# Side-chain changes in a minibinder against a Leucobacter metallo-endopeptidase

The target is an ImmA/IrrE family metallo-endopeptidase from Leucobacter.

Target sequence: MDRLYHLAESLGVRIEYADLTWLGRDGDCNTRTRVIRLQPGMLYRLERSVLAHELAHMIRGDRRSIFGHYDAKDEARADEWAAHFLIDMSDYEAAEAKCGNKIDAIAEELDVMDDLVEAYERTLARIGDFLYVGAKLGHYEAKYEVA

Starting binder: KYISMKISDLGKNPIVIEFISEIKSEKEFEEIKELLEKVYEKYKHLGMINNILPFSENGKAYVFVILDPKKVKAISDKDYIDFINSILDVLKKF

Here is the predicted structure of the unmutated complex.
């Protein structure tokens, strides 16, 4: 959670807790006011996954339709962005080695919702080193060894 | 030790960079913060830096760097690479 709150701070995004029952949603994002609202009382796994998803919409600059919905492509991309933010490749590899192909077990191990593991796997290419498919997401990762 | 860098560049939206490095103490983190302020002062004239936000947690230093993509496109590749390397150099010092 701290990492997500610091990301929001770095972006000038405010996080508020509000009863969103009227929306039937756990989170809401207003890219014009730069406010994210979260349903209070969510368990940690759910809350961090929801916040990362809403921040992804903010970072992506996604626009709601005149009917108030993000299209399915924007929703999928937001999940993919959130997954890559919350899931480190080495942690995913360790979780997969421990749990096998079981999405629910991997998600529990990584402390994220299943949807984000699914999104992560959707964008992943098998590579024998640090490089993997992220070009269409605009993602790049590197590690630098310091002697 | 390793320094991790993750870059999210989506074109027209802010570039989000996260650096992660292990630290031995909060004293090292305070030194990192001081050096990052100097990096900001050195490169702020390029106009691309929206924020540099360091924090520490669980023996690690994190640095979020938020850049304006239009300004990044307007500066030379050398200036951009020099800025990134300056942050890496701060983290490599410890």
């Amino acid at each position: 959670m701290d990492r997500l709150y610091h990301l929001a701070e770095s972006l000038g995004v405010r996080i508020e807790y509000a009863d969103l029952t009227w929306l039937g949603r756990d989170g809401d994002c207003n890219t014009r006011t730069r406010v994210i609202r979260l349903q209070p009382g969510m368990l940690y796994r759910l809350e961090r996954s929801v916040l990362a998803h809403e921040l992804a919409h903010m970072i992506r600059g996604d626009r709601r339709s005149i009917f108030g919905h993000y299209d399915a492509k924007d929703e999928a991309r937001a999940d993919e962005w959130a997954a890559h933010f919350l899931i480190d490749m080495s942690d995913y590899e360790a979780a997969e080695a421990k749990c096998g192909n079981k999405i629910d077990a991997i998600a529990e191990e990584l402390d994220v919702m299943d949807d984000l593991v699914e999104a992560y796997e959707r964008t992943l290419a098998r590579i024998g080193d640090f490089l993997y498919v992220g070009a269409k997401l605009g993602h790049y990762e590197a590690k630098y060894e310091v002697a | 030790k390793y320094i991790s860098m993750k870059i999210s560049d989506l074109g027209k939206n802010p570039i989000v960079i996260e650096f992660i490095s292990e630290i031995k103490s909060e004293k090292e983190f305070e030194e990192i913060k001081e050096l990052l302020e100097k990096v900001y002062e050195k490169y702020k004239h390029l106009g691309m830096i929206n924020n540099i936000l360091p924090f520490s947690e669980n023996g690690k230093a994190y640095v979020f760097v938020i850049l304006d993509p239009k300004k990044v496109k307007a500066i030379s590749d050398k200036d951009y690479i020099d800025f990134i390397n300056s942050i890496l150099d701060v983290l490599k010092k410890f």

All structures and binding outcomes here are computed; none is measured.

## 1. Positions 7 and 92

How does the starting binder respond to I to L at position 7 together with K to Y at position 92?

Prediction: The pair underperforms in silico and is dropped. Binder I7 originally pairs its backbone with target Y140 and rests against that residue, while binder K92 touches target V146. The variant cannot be placed reliably, so neither change can be singled out.

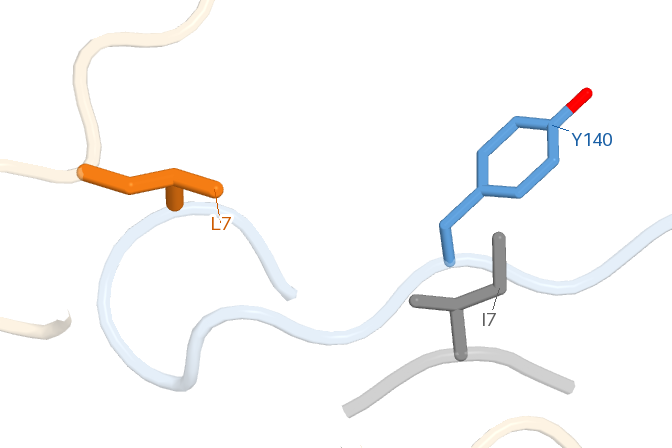
I to L at position 7 near target Y140, overlaid on the earlier pose, with the old side chain gray, the new orange and target residues blue. These views use one predicted model apiece and draw its polar contacts as dashes; the text follows the consensus of the predictions, so the two can differ.

## 2. Position 4

What does S to T at position 4, in the binder's first strand, do?

Prediction: It is predicted to improve binding, giving a new running best. Serine only grazes target A142 and K143, whereas threonine lies against target E141 and K143. Its extra methyl group probably adds surface, and its beta-branched shape suits a strand.

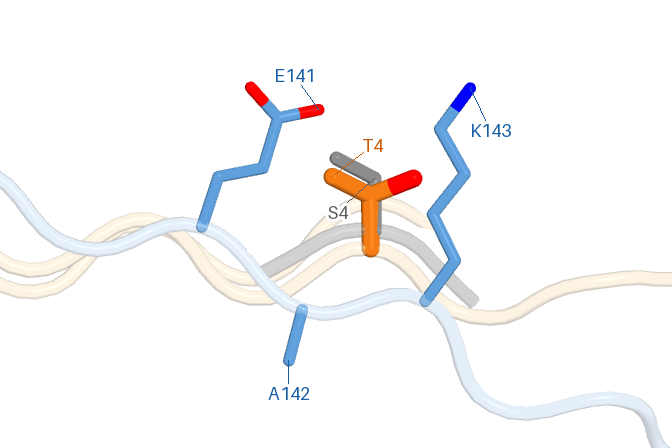
S to T at position 4, beside target E141, A142 and K143.

## 3. Position 6

What follows from K to M at position 6, on the same strand?

Prediction: The result is a predicted loss, so lysine stays. Both side chains touch target E141. Methionine escapes the like charge of target R3 but gives up a salt bridge to target D88, apparently a poor trade here.

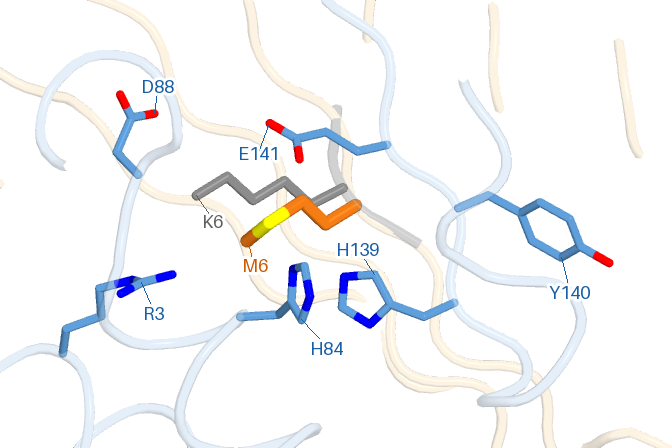
K to M at position 6, with target R3, D88 and E141.

## 4. Position 3

How does I to L at position 3 fare?

Prediction: This variant is predicted to bind more weakly and is set aside. The strand keeps its backbone hydrogen bond to target Y144, but leucine misses target V146. The binder also shifts, separating its T4 from target E141 and K143 and its M5 from target Y144. Beta-branching may help hold this strand in place.

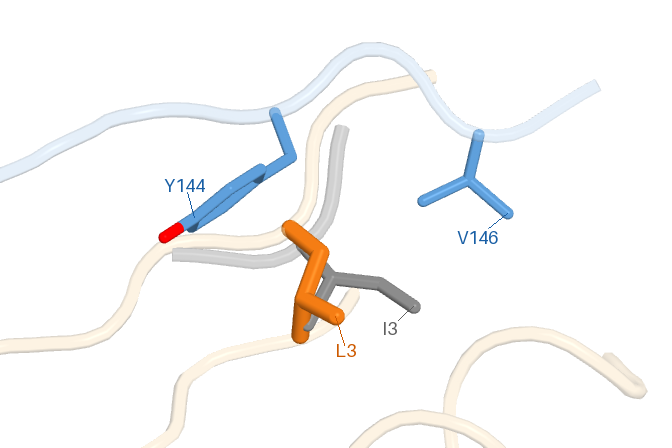
I to L at position 3, near target Y144 and V146.

## 5. Position 92

What about K to F at position 92, in the binder's third helix?

Prediction: The change is predicted to be harmful and is not kept. Phenylalanine retains contact with target V146 and adds target Y144 and E145. However, binder K1 and I3 stop packing against V146, and binder T4 loses target K143. The ring may gain its contacts at the first strand's expense.

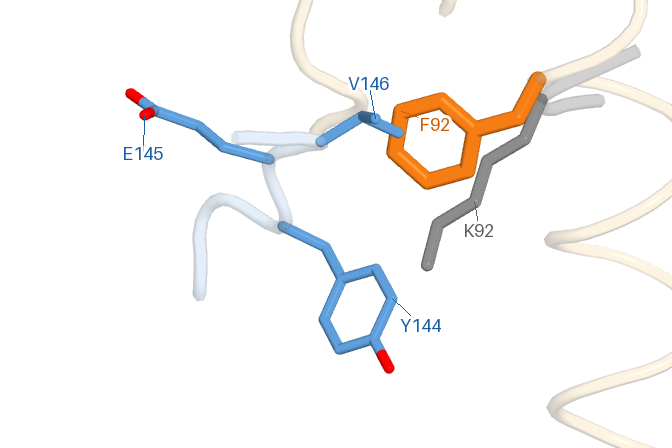
K to F at position 92, alongside target Y144, E145 and V146.

## 6. Position 10

What happens with L to F at position 10, in the loop after the first strand?

Prediction: It outperforms the running best in silico and replaces it. Leucine touches only target R60, while phenylalanine also reaches target I59, W81, L137 and G138. The broad ring seems to cover this largely nonpolar patch better, even though binder S8 and N13 lose some packing.

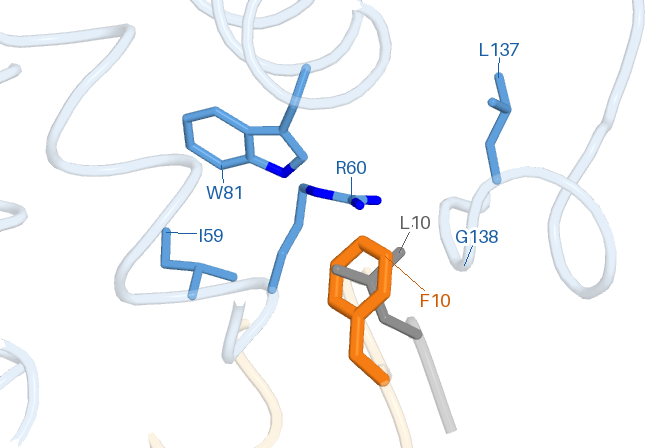
L to F at position 10, among target I59, R60, W81, L137 and G138.

## 7. Position 18

What is the effect of E to K at position 18, in the second strand?

Prediction: A large predicted loss leaves glutamate in place. Binder E18 forms a salt bridge with target R3, and the variant has no dependable pose. Lysine would face arginine with a like charge, plausibly turning attraction into repulsion.

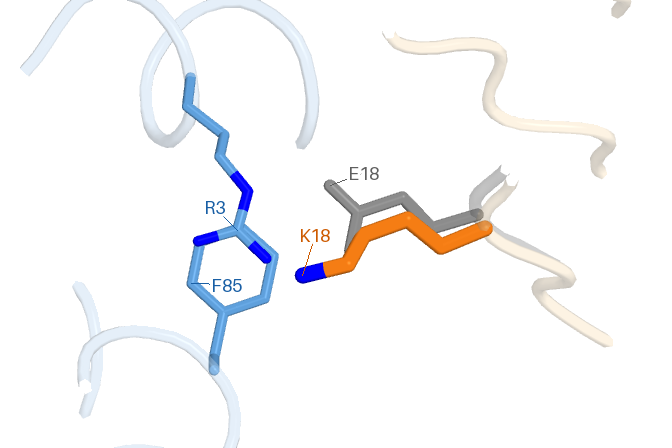
E to K at position 18, overlaid on the earlier pose near target R3 and F85.

## 8. Position 9

How does D to L at position 9, at the end of the first strand, compare?

Prediction: Predicted binding is about the same, and aspartate stays. Either residue makes a backbone hydrogen bond with target G138. Leucine also touches target Y140 without evident benefit, suggesting that the backbone matters most here.

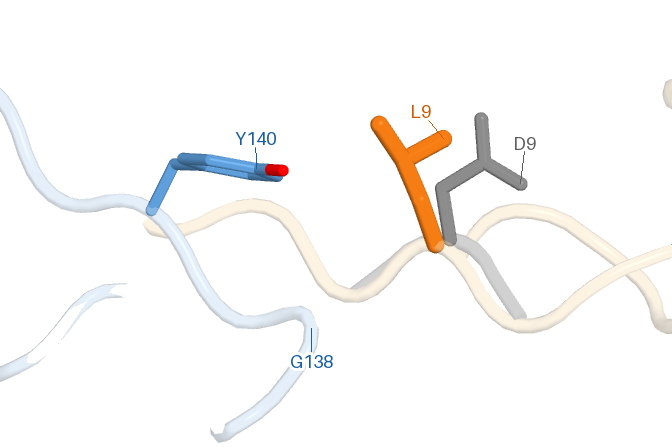
D to L at position 9, beside target G138 and Y140.

## 9. Position 64

What does F to V at position 64, in the fourth strand, do?

Prediction: It is predicted to impair binding severely and is discarded. Phenylalanine spans target H6, L7, S10 and F85, all in helices. With valine, no trustworthy pose emerges, probably because the short side chain cannot fill that space.

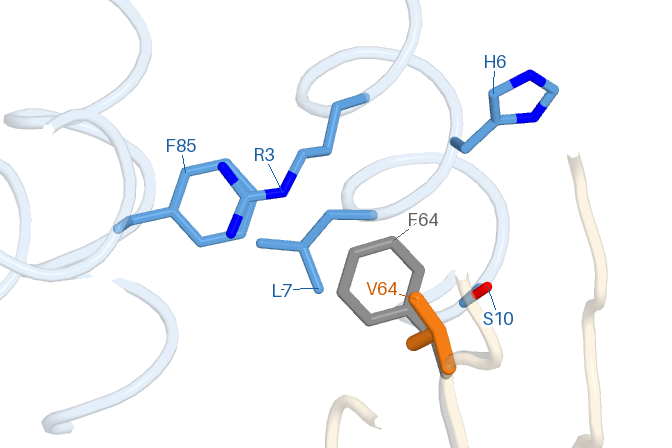
F to V at position 64, overlaid on the earlier pose near target H6, L7, S10 and F85.

## 10. Positions 7 and 13

What comes of combining I to N at position 7 with N to M at position 13?

Prediction: The variant underperforms badly in silico, and neither change is kept. Binder N7 has no stable contact, losing the pairing with target Y140. In the binder's loop, M13 trades hydrogen bonds to the backbone of target I59 and R60 for packing against target R60 and G138. The binder shifts, and its second strand now pairs with target A142 and Y144. Either change could be responsible.

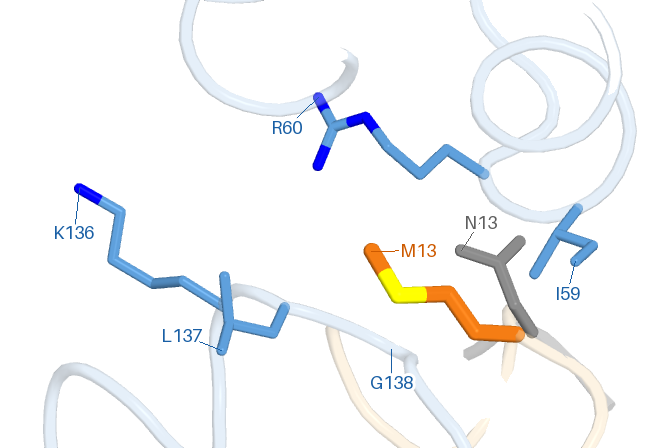
N to M at position 13 near target I59, R60 and G138, with the old binder overlaid on the new pose.

## 11. Positions 3 and 53

How do I to V at position 3 and L to Y at position 53 fare together?

Prediction: They bring a predicted gain, and both enter the running best. On the third strand, tyrosine keeps leucine's contacts with target H6, E9 and S10 and adds hydrogen bonds to H6 and E9. Valine, still beta-branched, preserves the backbone bond to target Y144 but loses target V146. The new hydrogen bonds are a plausible cause, though neither change is tested alone.

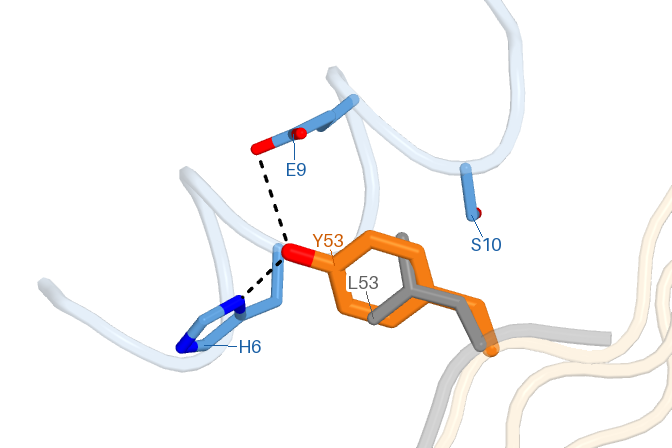
L to Y at position 53, beside target H6, E9 and S10.

## 12. Position 16

What follows from V to R at position 16, in the second strand?

Prediction: This variant is predicted to bind far more weakly, so valine remains. Valine rests against target I59. Arginine instead touches target F85 and brings its positive charge near target R3, while binder F10 loses I59 and binder S8 loses its hydrogen bond to target W81. Bulk and repulsion may both contribute.

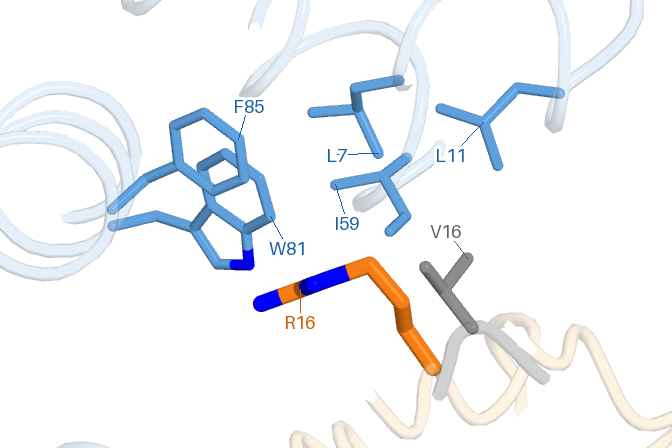
V to R at position 16, with target I59, W81 and F85.

## 13. Position 7

What does I to N at position 7 do alone?

Prediction: It is predicted to be very harmful and is rejected. Asparagine keeps both backbone pairing and packing with target Y140. Hydrogen bonds from binder positions 7 and 8 to target H139 disappear, while binder K6 gains a salt bridge to target D88. These contacts hardly explain so large a loss; isoleucine's nonpolar, strand-favoring character may matter.

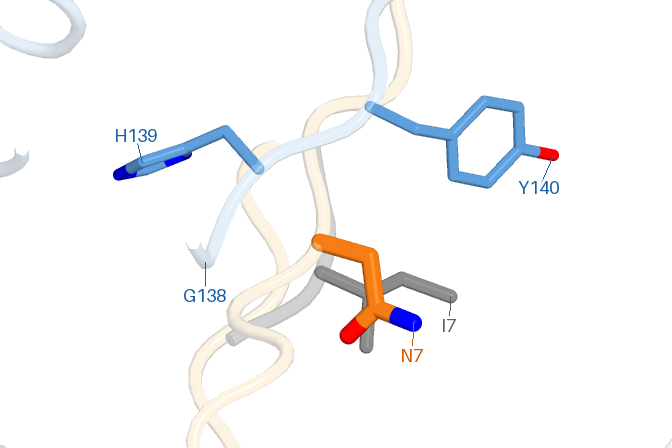
I to N at position 7, near target G138, H139 and Y140.

## 14. Positions 1 and 13

What happens with K to V at position 1 plus N to H at position 13?

Prediction: The predicted loss is large, and both changes are dropped. Valine preserves lysine's backbone bond and packing with target V146. Histidine still bonds to the backbone of target R60 and now leans on that residue, but loses the bond to target I59. First-strand hydrogen bonds to target H139 and W81 are also lost. Position 13 looks the likelier cause, but it is not isolated.

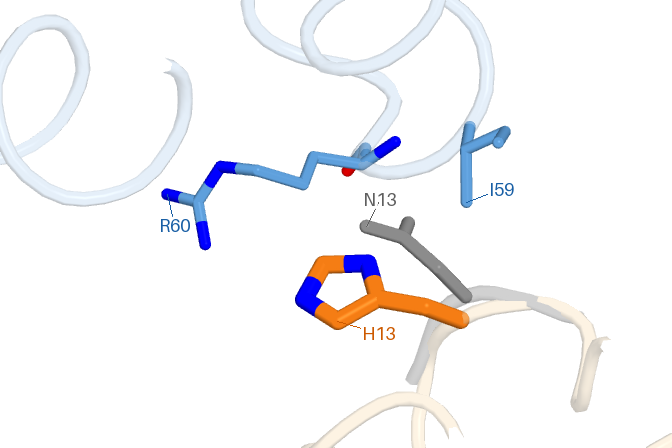
N to H at position 13 near target I59 and R60, with the old binder overlaid on the new pose.

## 15. Position 20

How does I to K at position 20, in the second strand, compare?

Prediction: The change is predicted to be harmless but no help, and is not adopted. Isoleucine scarcely reaches target R3, whereas lysine forms a salt bridge with target D88. Lost contacts from binder T4 to target E141 and binder I7 to target H139 may offset it.

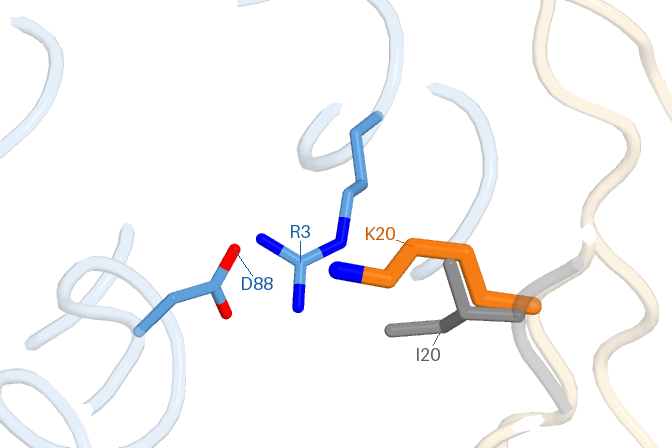
I to K at position 20, with target R3 and D88.

## 16. Position 10

What is the effect of F to Y at position 10?

Prediction: The two perform about equally in silico, and phenylalanine stays. Tyrosine covers target I59, R60, W81 and G138 as before, though it loses target L137. The shared aromatic ring appears to be what counts.

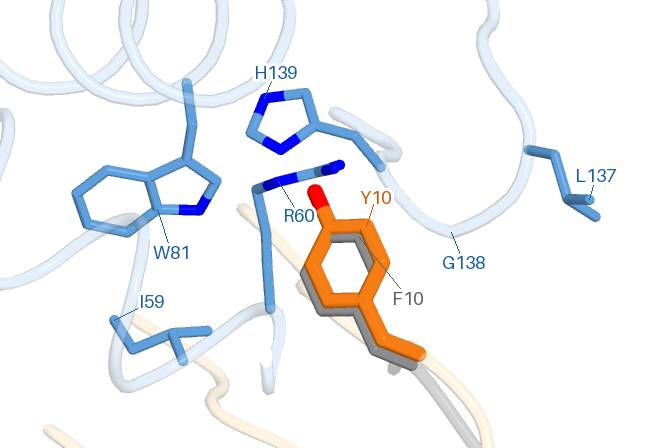
F to Y at position 10, among target I59, R60, W81, L137 and G138.

## What the predictions favor

The overall best is variant 11, which far outperforms the start in silico. It carries I to V at position 3, S to T at position 4, L to F at position 10 and L to Y at position 53.

Final binder: KYVTMKISDFGKNPIVIEFISEIKSEKEFEEIKELLEKVYEKYKHLGMINNIYPFSENGKAYVFVILDPKKVKAISDKDYIDFINSILDVLKKF

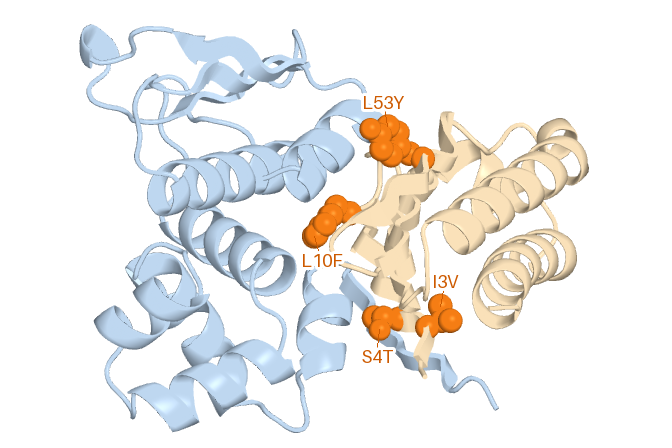
The final complex, with the target pale blue, the binder pale orange and side chains that differ from the start as orange spheres.

The predictions favor a first strand whose backbone pairs along target G138 to V146, with beta-branched residues at binder positions 3, 4 and 7, notably isoleucine at 7. They also favor an aromatic ring at binder position 10, against target I59, R60 and W81.

Facing the target's helices, the preferred binder has a large nonpolar ring at 64, a small nonpolar residue at 16 and an acidic residue at 18 to meet target R3. Hydrogen-bonding tyrosine at 53 and asparagine at 13 also look favorable, though only paired changes support them.

The predictions argue against positive charge at binder positions 16 and 18, a small side chain at 64, asparagine at 7, leucine at 3, methionine at 6 and phenylalanine at 92. An added contact, as at binder positions 9 and 20, does not by itself bring a predicted gain.